# Minibinder variants against FlgN from Eubacteriales

Target FlgN sequence: MASLIDDLIDVLSEECEEYRELTGISGKKMKVIVRQDLDTLQKITAEEQEHTGKLINLEKKREAVAKDIAMVLNQDEENLTVKDIINVLHSQKEVQGRLMKVHDELKQTLKNFSMVNEINKNLIRESLEIVDFNLNYLQGMYQAPETANYSKNAVNVSPKLDYGVFDAKQ

Starting binder sequence: MSKKDKKVVKKFKKAIKKAEKKYPNDPDKKILFVFIIYLELKPQKDDDPDNHFAYLLVRMEIQNMMKELIKEMKEEKKEEE

All structures and effects described here are model-based predictions, and none has been tested experimentally.

## Lysine 29 to isoleucine, arginine 59 to methionine, glutamine 63 to serine, lysine 74 to serine

Binder Lys29, in helix 2, grazed target Val131 and Asp132. In binder helix 3, Arg59 rested on target Phe113, Gln63 hydrogen-bonded to target Thr52, and Lys74 bonded to target Asp39 and Gln42. Once these mutations were introduced, predicted binding became far weaker.

The pose shifted. Met59 still met Phe113, but Ser63 reached only target Gln49, and Ile29 and Ser74 had no steady partner. The serines were probably too short to preserve the polar links.

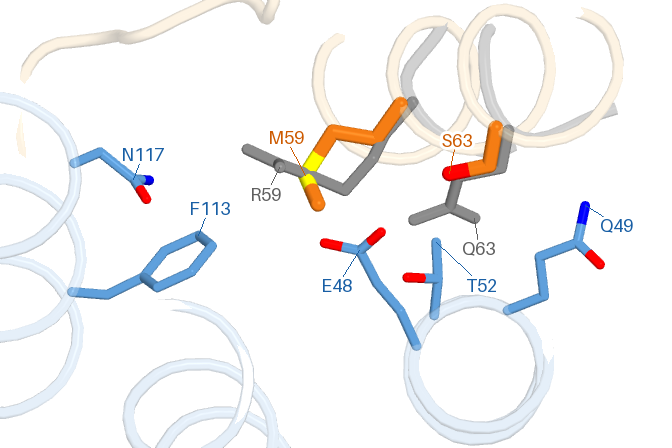
Glutamine 63 to serine and arginine 59 to methionine near target Gln49, Thr52 and Phe113, with old side chains gray, new ones orange and target residues blue. In every panel, a dashed line is a polar contact in that particular model; some don't hold up in repeat predictions, and the text doesn't count them.

## Aspartate 26 to glutamate, valine 34 to arginine, lysine 67 to leucine

Binder Asp26 (loop) and Val34 (helix 2) lacked steady target contacts, while Lys67 (helix 3) lay on target Thr45 and hydrogen-bonded to Gln49. The variant was predicted to be about as able to bind as the starting design, which remained the incumbent.

Glu26 and Arg34 stayed unengaged. Leu67 packed against target Gln42 and Thr45, perhaps offsetting the lost hydrogen bond.

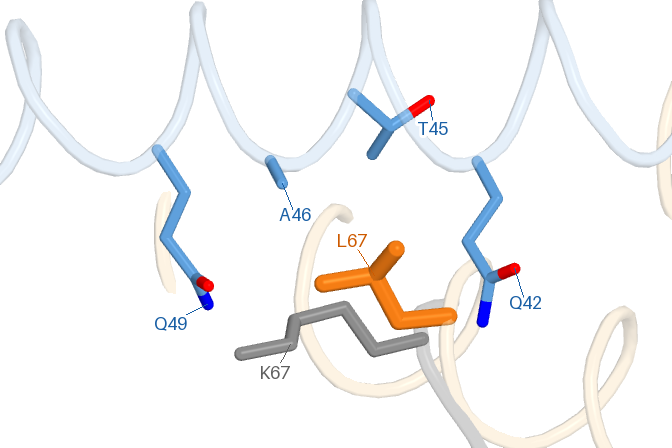
Lysine 67 to leucine beside target Gln42, Thr45 and Gln49.

## Phenylalanine 33 to leucine, phenylalanine 35 to tryptophan, aspartate 50 to asparagine, glutamine 63 to isoleucine

In binder helix 2, Phe33 had no steady partner, while Phe35 sat against target Lys29, Ile33 and Leu41. Binder loop residue Asp50 hydrogen-bonded to target His103 and the Val82 backbone, and binder Gln63 to target Thr52. The predicted effect on affinity was severely detrimental.

No reliable pose emerged. Tryptophan may have crowded its site, or altered hydrogen bonding may have mattered.

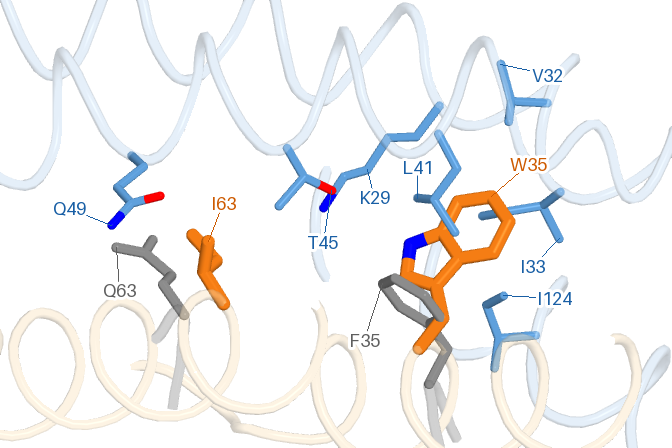
Phenylalanine 35 to tryptophan and glutamine 63 to isoleucine, with target Ile33, Leu41 and Gln49.

## Tyrosine 38 to tryptophan, isoleucine 70 to glutamine, lysine 77 to asparagine

Binder Tyr38, in helix 2, made no lasting target contact. In helix 3, Ile70 covered target Leu41 and Gln42, and Lys77 touched target Leu38. This variant was expected to bind far more weakly than the incumbent.

Its placement was uncertain. A polar glutamine plausibly suited the leucine-rich patch poorly.

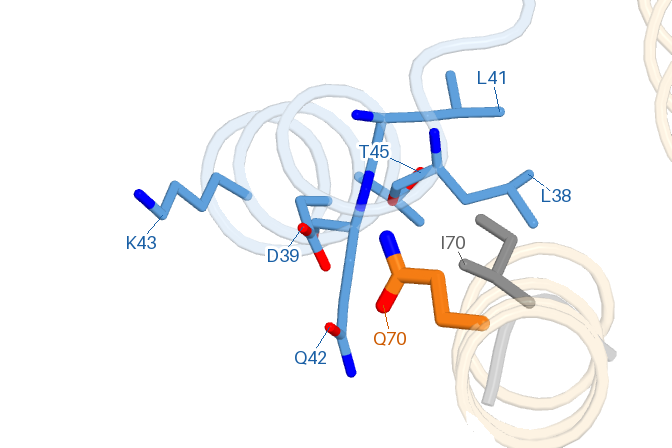
Isoleucine 70 to glutamine, overlaid on the earlier pose near target Leu41 and Gln42.

## Isoleucine 31 to valine, histidine 52 to leucine, methionine 60 to asparagine, lysine 77 to glutamate

Binder Ile31 (helix 2) touched target Leu38 and Leu41, and binder His52 (loop) hydrogen-bonded to target Glu15, Tyr19 and Glu59. Binder Met60 (helix 3) spanned target Gln49, Thr52 and Ile56, and binder Lys77 met Leu38. With these mutations, the modelled complex became much weaker.

In a shifted pose, Val31 kept only Leu38, Glu77 disengaged, and Asn60 bonded to Gln49. Leu52 still packed but could not hydrogen-bond, a likely cost in such a polar site.

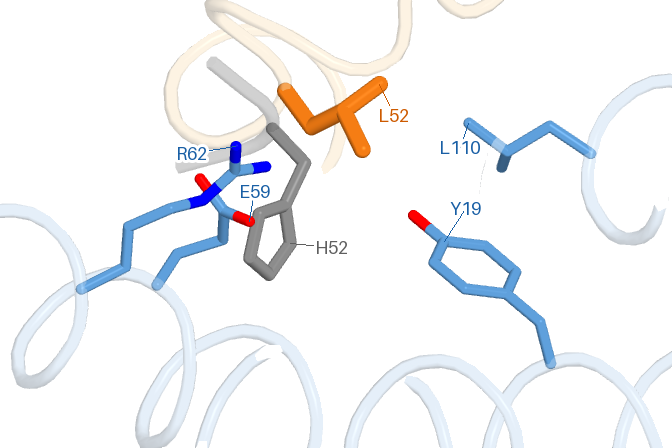
Histidine 52 to leucine near target Tyr19 and Glu59, with the old binder overlaid on the new pose.

## Isoleucine 31 to glutamine, lysine 45 to leucine, aspartate 47 to alanine

Binder Ile31 lay against target Leu38 and Leu41. In the binder's loop, Lys45 brushed target Ser114 and Asp47 leaned on target Lys111. These mutations were predicted to leave the binder far less able to bind.

The complex could not be modelled confidently. Glutamine may have been too polar for the leucines, and alanine removed a charge complementary to Lys111.

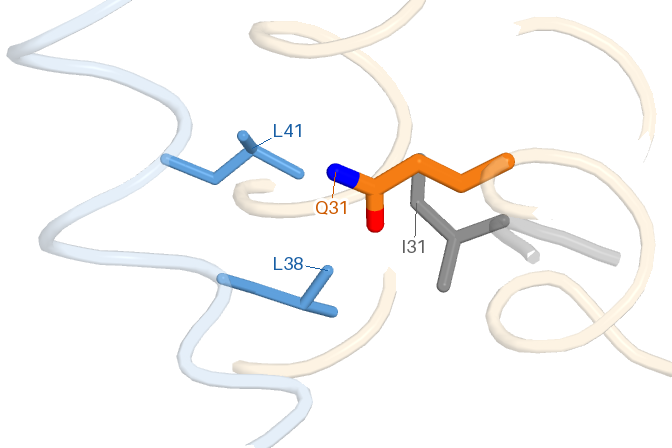
Isoleucine 31 to glutamine, overlaid on the earlier pose beside target Leu38 and Leu41.

## Tyrosine 23 to arginine, aspartate 50 to asparagine, methionine 73 to isoleucine

Binder Tyr23 (loop) grazed target Leu135, binder Asp50 bonded to target Val82 and His103, and binder Met73 (helix 3) touched target Leu38. The expected effect on affinity was strongly detrimental.

No dependable pose was found, as in the earlier variant containing Asn50. This suggested that the carboxylate mattered, although neither variant isolated it.

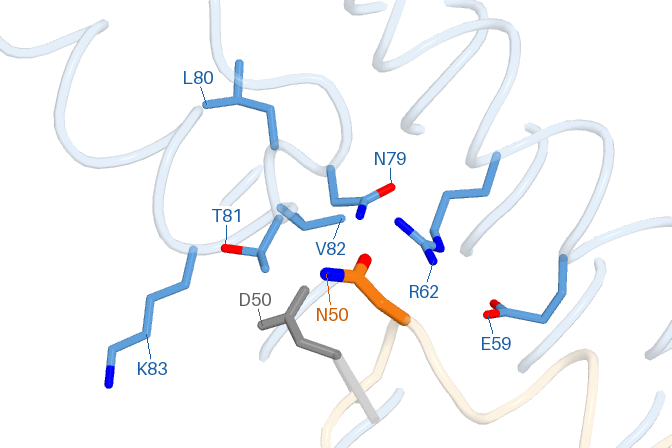
Aspartate 50 to asparagine, overlaid on the earlier pose near target Thr81, Val82 and Lys83.

## Isoleucine 37 to lysine, phenylalanine 53 to serine, lysine 67 to leucine, methionine 73 to tyrosine

Binder Ile37 (helix 2) had no steady partner, and binder Phe53 (loop) lay on target Ile56 and Glu59. Binder Lys67 met target Thr45 and Gln49, and binder Met73 met target Leu38. The variant was predicted to bind more strongly, and it became the incumbent.

The pose shifted, bringing binder Tyr23 and Phe33 onto target Leu128. Ser53 hydrogen-bonded to Glu59, Leu67 covered target Gln42, Thr45 and Ala46, Tyr73 only skimmed Leu38, and Lys37 stayed free. A hydroxyl may have suited Glu59 better than a phenyl ring, though the gain belonged to the whole set.

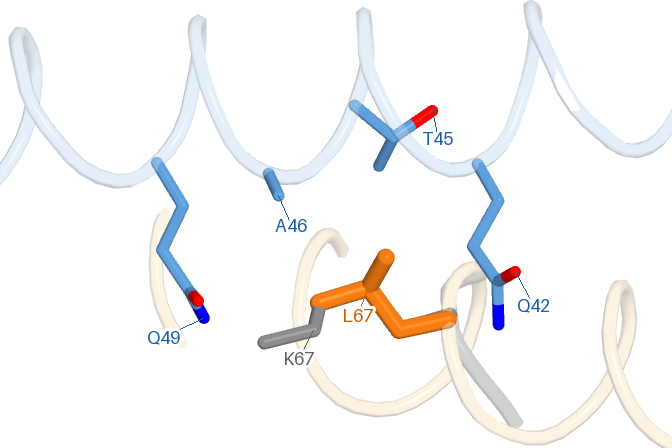
Lysine 67 to leucine with target Gln42, Thr45 and Ala46.

## Phenylalanine 33 to glutamate, glutamate 40 to aspartate, arginine 59 to lysine

In binder helix 2, Phe33 touched target Leu128 and Glu40 formed a salt bridge with target Arg125. Binder Arg59 rested on target Thr52 and Phe113. Once mutated, the binder was predicted to be neither tighter nor weaker, and the incumbent stayed.

Asp40 paired with target Lys121 instead, apparently an even trade. Glu33 and Lys59 loosened their contacts, suggesting that these contributed little.

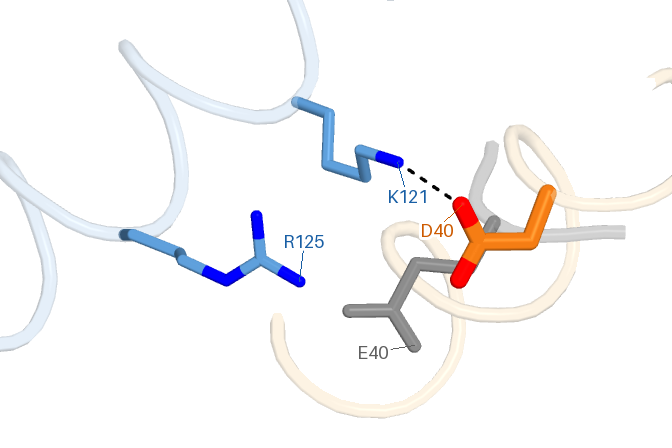
Glutamate 40 to aspartate near target Lys121 and Arg125.

## Tyrosine 23 to asparagine, glutamine 63 to serine, isoleucine 70 to leucine, lysine 71 to glutamine

Binder Tyr23 engaged target Leu128 and Asp132. In binder helix 3, Gln63 bonded to target Thr52, Ile70 covered target Leu38, Leu41 and Gln42, and Lys71 brushed Gln42. The variant was expected to be less able to bind.

Ser63 and Gln71 hydrogen-bonded to target Gln49 and Gln42, respectively, but Asn23 disengaged and Leu70 lost Leu38. The lost packing probably outweighed the new bonds.

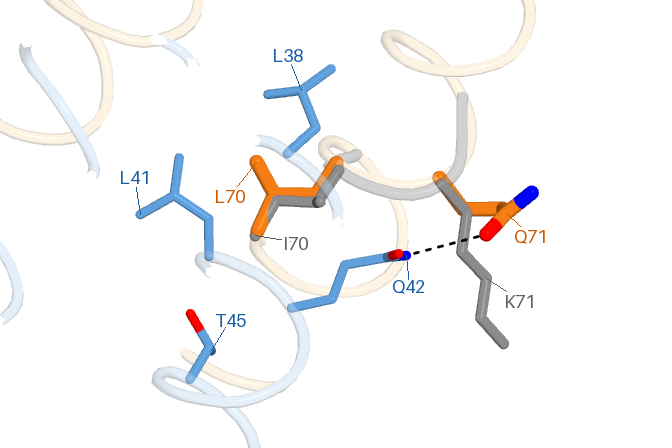
Isoleucine 70 to leucine and lysine 71 to glutamine near target Leu38, Leu41 and Gln42.

## Aspartate 28 to proline, methionine 60 to glycine, glutamine 63 to leucine

Binder Asp28 (helix 2) touched target Gln36. Binder Met60 spanned target Gln49, Thr52 and Ile56, and binder Gln63 lay on target Glu48 and Gln49 while bonding to Thr52. The computed effect on affinity was beneficial, making this variant the incumbent.

Pro28 retained Gln36, Leu63 retained Glu48 and Gln49, and Gly60 made little contact. Binder Ile31 traded target Leu38 for Ile33 and Leu41, and binder Phe35 reached target Ile124. Proline may have steadied the start of its helix, or the space freed by glycine may have allowed closer seating.

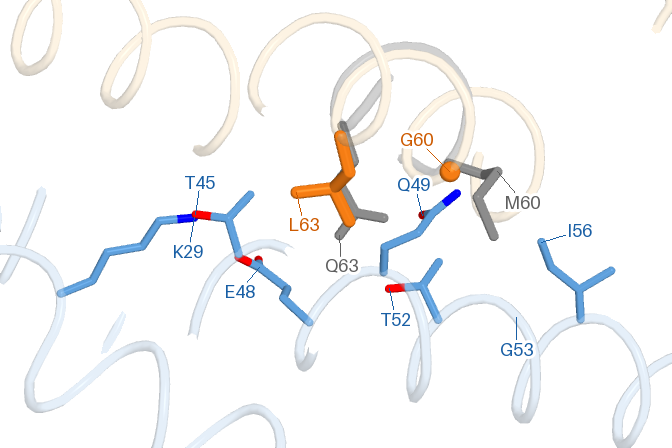
Glutamine 63 to leucine and methionine 60 to glycine near target Glu48, Gln49 and Thr52.

## Phenylalanine 33 to leucine, leucine 41 to aspartate, tyrosine 55 to threonine

Binder Phe33 now only grazed target Leu128, and binder loop residues Leu41 and Tyr55 had no steady partners. This variant was predicted to bind far more weakly than the incumbent.

Leu33 packed against Leu128, while Asp41 and Thr55 stayed unengaged. Binder Tyr38 lost its hydrogen bond to target Glu48. The mutated residues' contacts did not explain so large a drop.

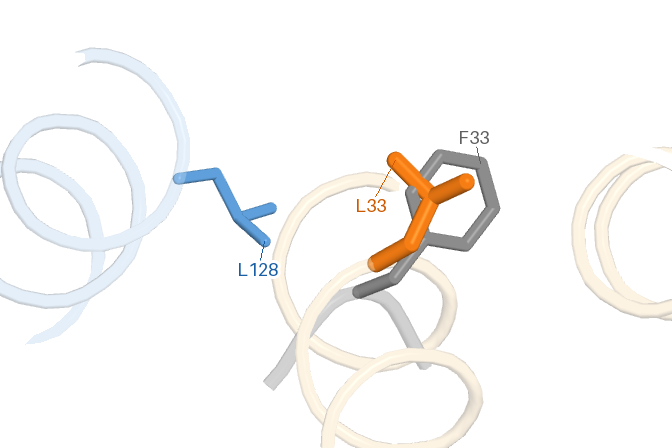
Phenylalanine 33 to leucine beside target Leu128.

## Tyrosine 23 to lysine, isoleucine 36 to methionine, lysine 42 to asparagine, lysine 74 to glutamate

Binder Tyr23 touched target Leu128, and binder Ile36 (helix 2) met target Lys121 and Ile124. Binder Lys42 (loop) and Lys74 formed salt bridges with target Glu118 and Asp39, respectively. Once these mutations were made, the binder was predicted to be much weaker.

Met36 reached target Arg125 and Leu128, and Asn42 bonded to target Ser114, but Lys23 left Leu128. Both salt bridges vanished and Glu74 faced the like-charged Asp39, so electrostatics probably contributed.

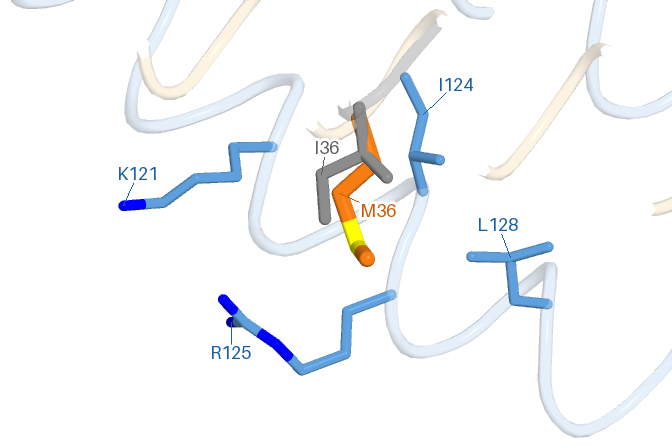
Isoleucine 36 to methionine among target Lys121, Ile124, Arg125 and Leu128.

## Phenylalanine 33 to leucine, histidine 52 to glutamine, arginine 59 to leucine

Binder Phe33 skimmed target Leu128, binder His52 bonded to target Glu15, Tyr19 and Glu59, and binder Arg59 brushed target Glu48, Thr52 and Phe113. The variant was predicted to bind less well.

Leu33 remained marginal and Leu59 settled on Thr52. Gln52 kept only its packing on target Leu110, suggesting that polarity alone could not replace the histidine ring's geometry.

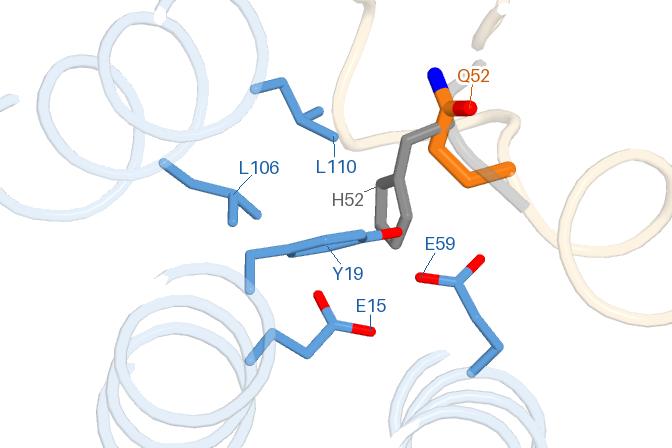
Histidine 52 to glutamine with target Glu15, Tyr19, Glu59 and Leu110.

## Phenylalanine 33 to leucine, arginine 59 to leucine, lysine 71 to glutamate

Binder Phe33, Arg59 and Lys71 lightly touched the target around Leu128, Thr52 and Gln42, respectively. The predicted effect on affinity was detrimental.

Leu59 packed on Thr52 and Glu71 bonded to Gln42, but Leu33 disengaged, the pose shifted, and binder Ile31 lost target Ile33 and Leu41. With binder His52 intact here, the mutations shared with the previous variant may have contributed to both declines.

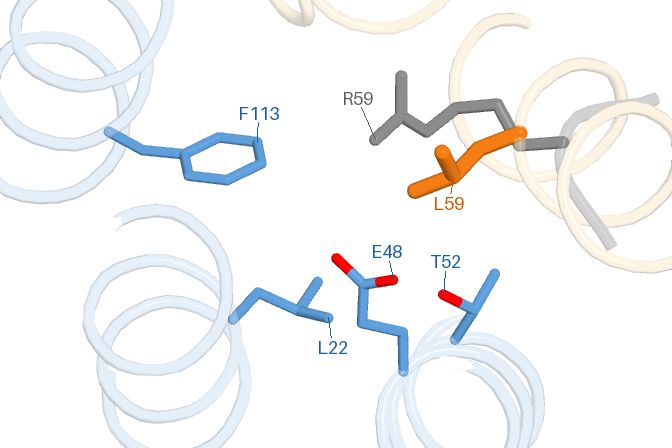
Arginine 59 to leucine near target Glu48, Thr52 and Phe113.

## Proline 28 to leucine, leucine 63 to lysine, methionine 66 to leucine

Binder Pro28 touched target Gln36. In binder helix 3, Leu63 lay on target Glu48 and Gln49, and Met66 grazed target Lys29 and Thr45. The variant was expected to show far weaker binding than the incumbent.

Leu28 added target Leu38, Lys63 bonded to target Thr52, and Leu66 lost contact. Binder Ile31 and Phe35 both slipped off target Ile33, so poorer seating of helix 2 may have outweighed the additions.

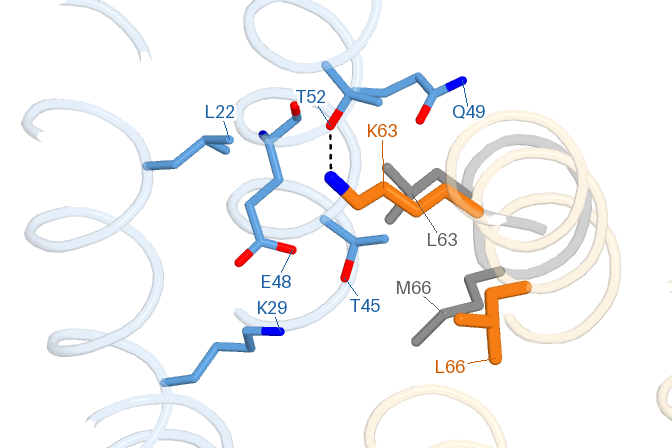
Leucine 63 to lysine and methionine 66 to leucine near target Lys29, Glu48 and Thr52.

## Proline 28 to valine, lysine 29 to glutamate, leucine 67 to alanine, lysine 71 to threonine

Binder Pro28 met target Gln36, and binder Lys29 lay on target Leu128 and Val131. Binder Leu67 covered target Gln42, Thr45 and Ala46, and binder Lys71 brushed Gln42. With these mutations, expected binding became far weaker.

The pose shifted. Thr71 bonded to Gln42, but Val28 disengaged, Ala67 made only faint contact, and Glu29 approached the like-charged target Asp132. Repulsion and lost packing probably combined.

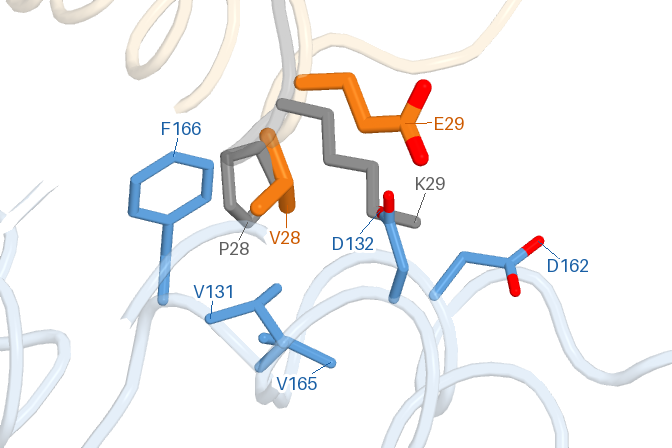
Lysine 29 to glutamate and proline 28 to valine, with target Val131 and Asp132 and the old binder overlaid on the new pose.

## The final design and what the predictions favored

The best design carried Pro28, Lys37, Ser53, Gly60, Leu63, Leu67 and Tyr73. It had a confidently modelled interface and was predicted to bind far better than the start.

Final binder sequence: MSKKDKKVVKKFKKAIKKAEKKYPNDPPKKILFVFIKYLELKPQKDDDPDNHSAYLLVRGEILNMMLELIKEYKEEKKEEE

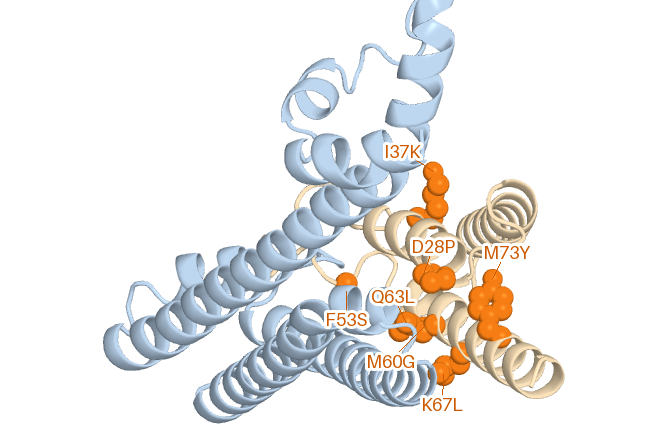
The final complex, with the target pale blue, the binder pale orange and side chains differing from the start as orange spheres.

Because mutations came in groups, preferences at single positions remained inferences. The predictions favored hydrophobic binder side chains at 31, 32, 35 and 36 against target Ile33, Leu41 and Ile124, with proline at 28. Along binder helix 3, they favored leucines at 63 and 67 and isoleucine at 70, covering the target from Leu41 to Gln49.

In the models, the binder's loop did best with specific polar partners: Asp50 for the target backbone at Val82 and Lys83, His52 for target Glu15, Tyr19 and Glu59, and Ser53 for Glu59. Binder lysines at 29, 42 and 74 suited their places near target Asp132, Glu118 and Asp39.

The predictions disfavored acids facing those acidic residues, glutamine at binder 31 or 70, and replacing binder Asp50 or His52. New hydrogen bonds from binder helix 3 did not rescue variants that also lost hydrophobic packing.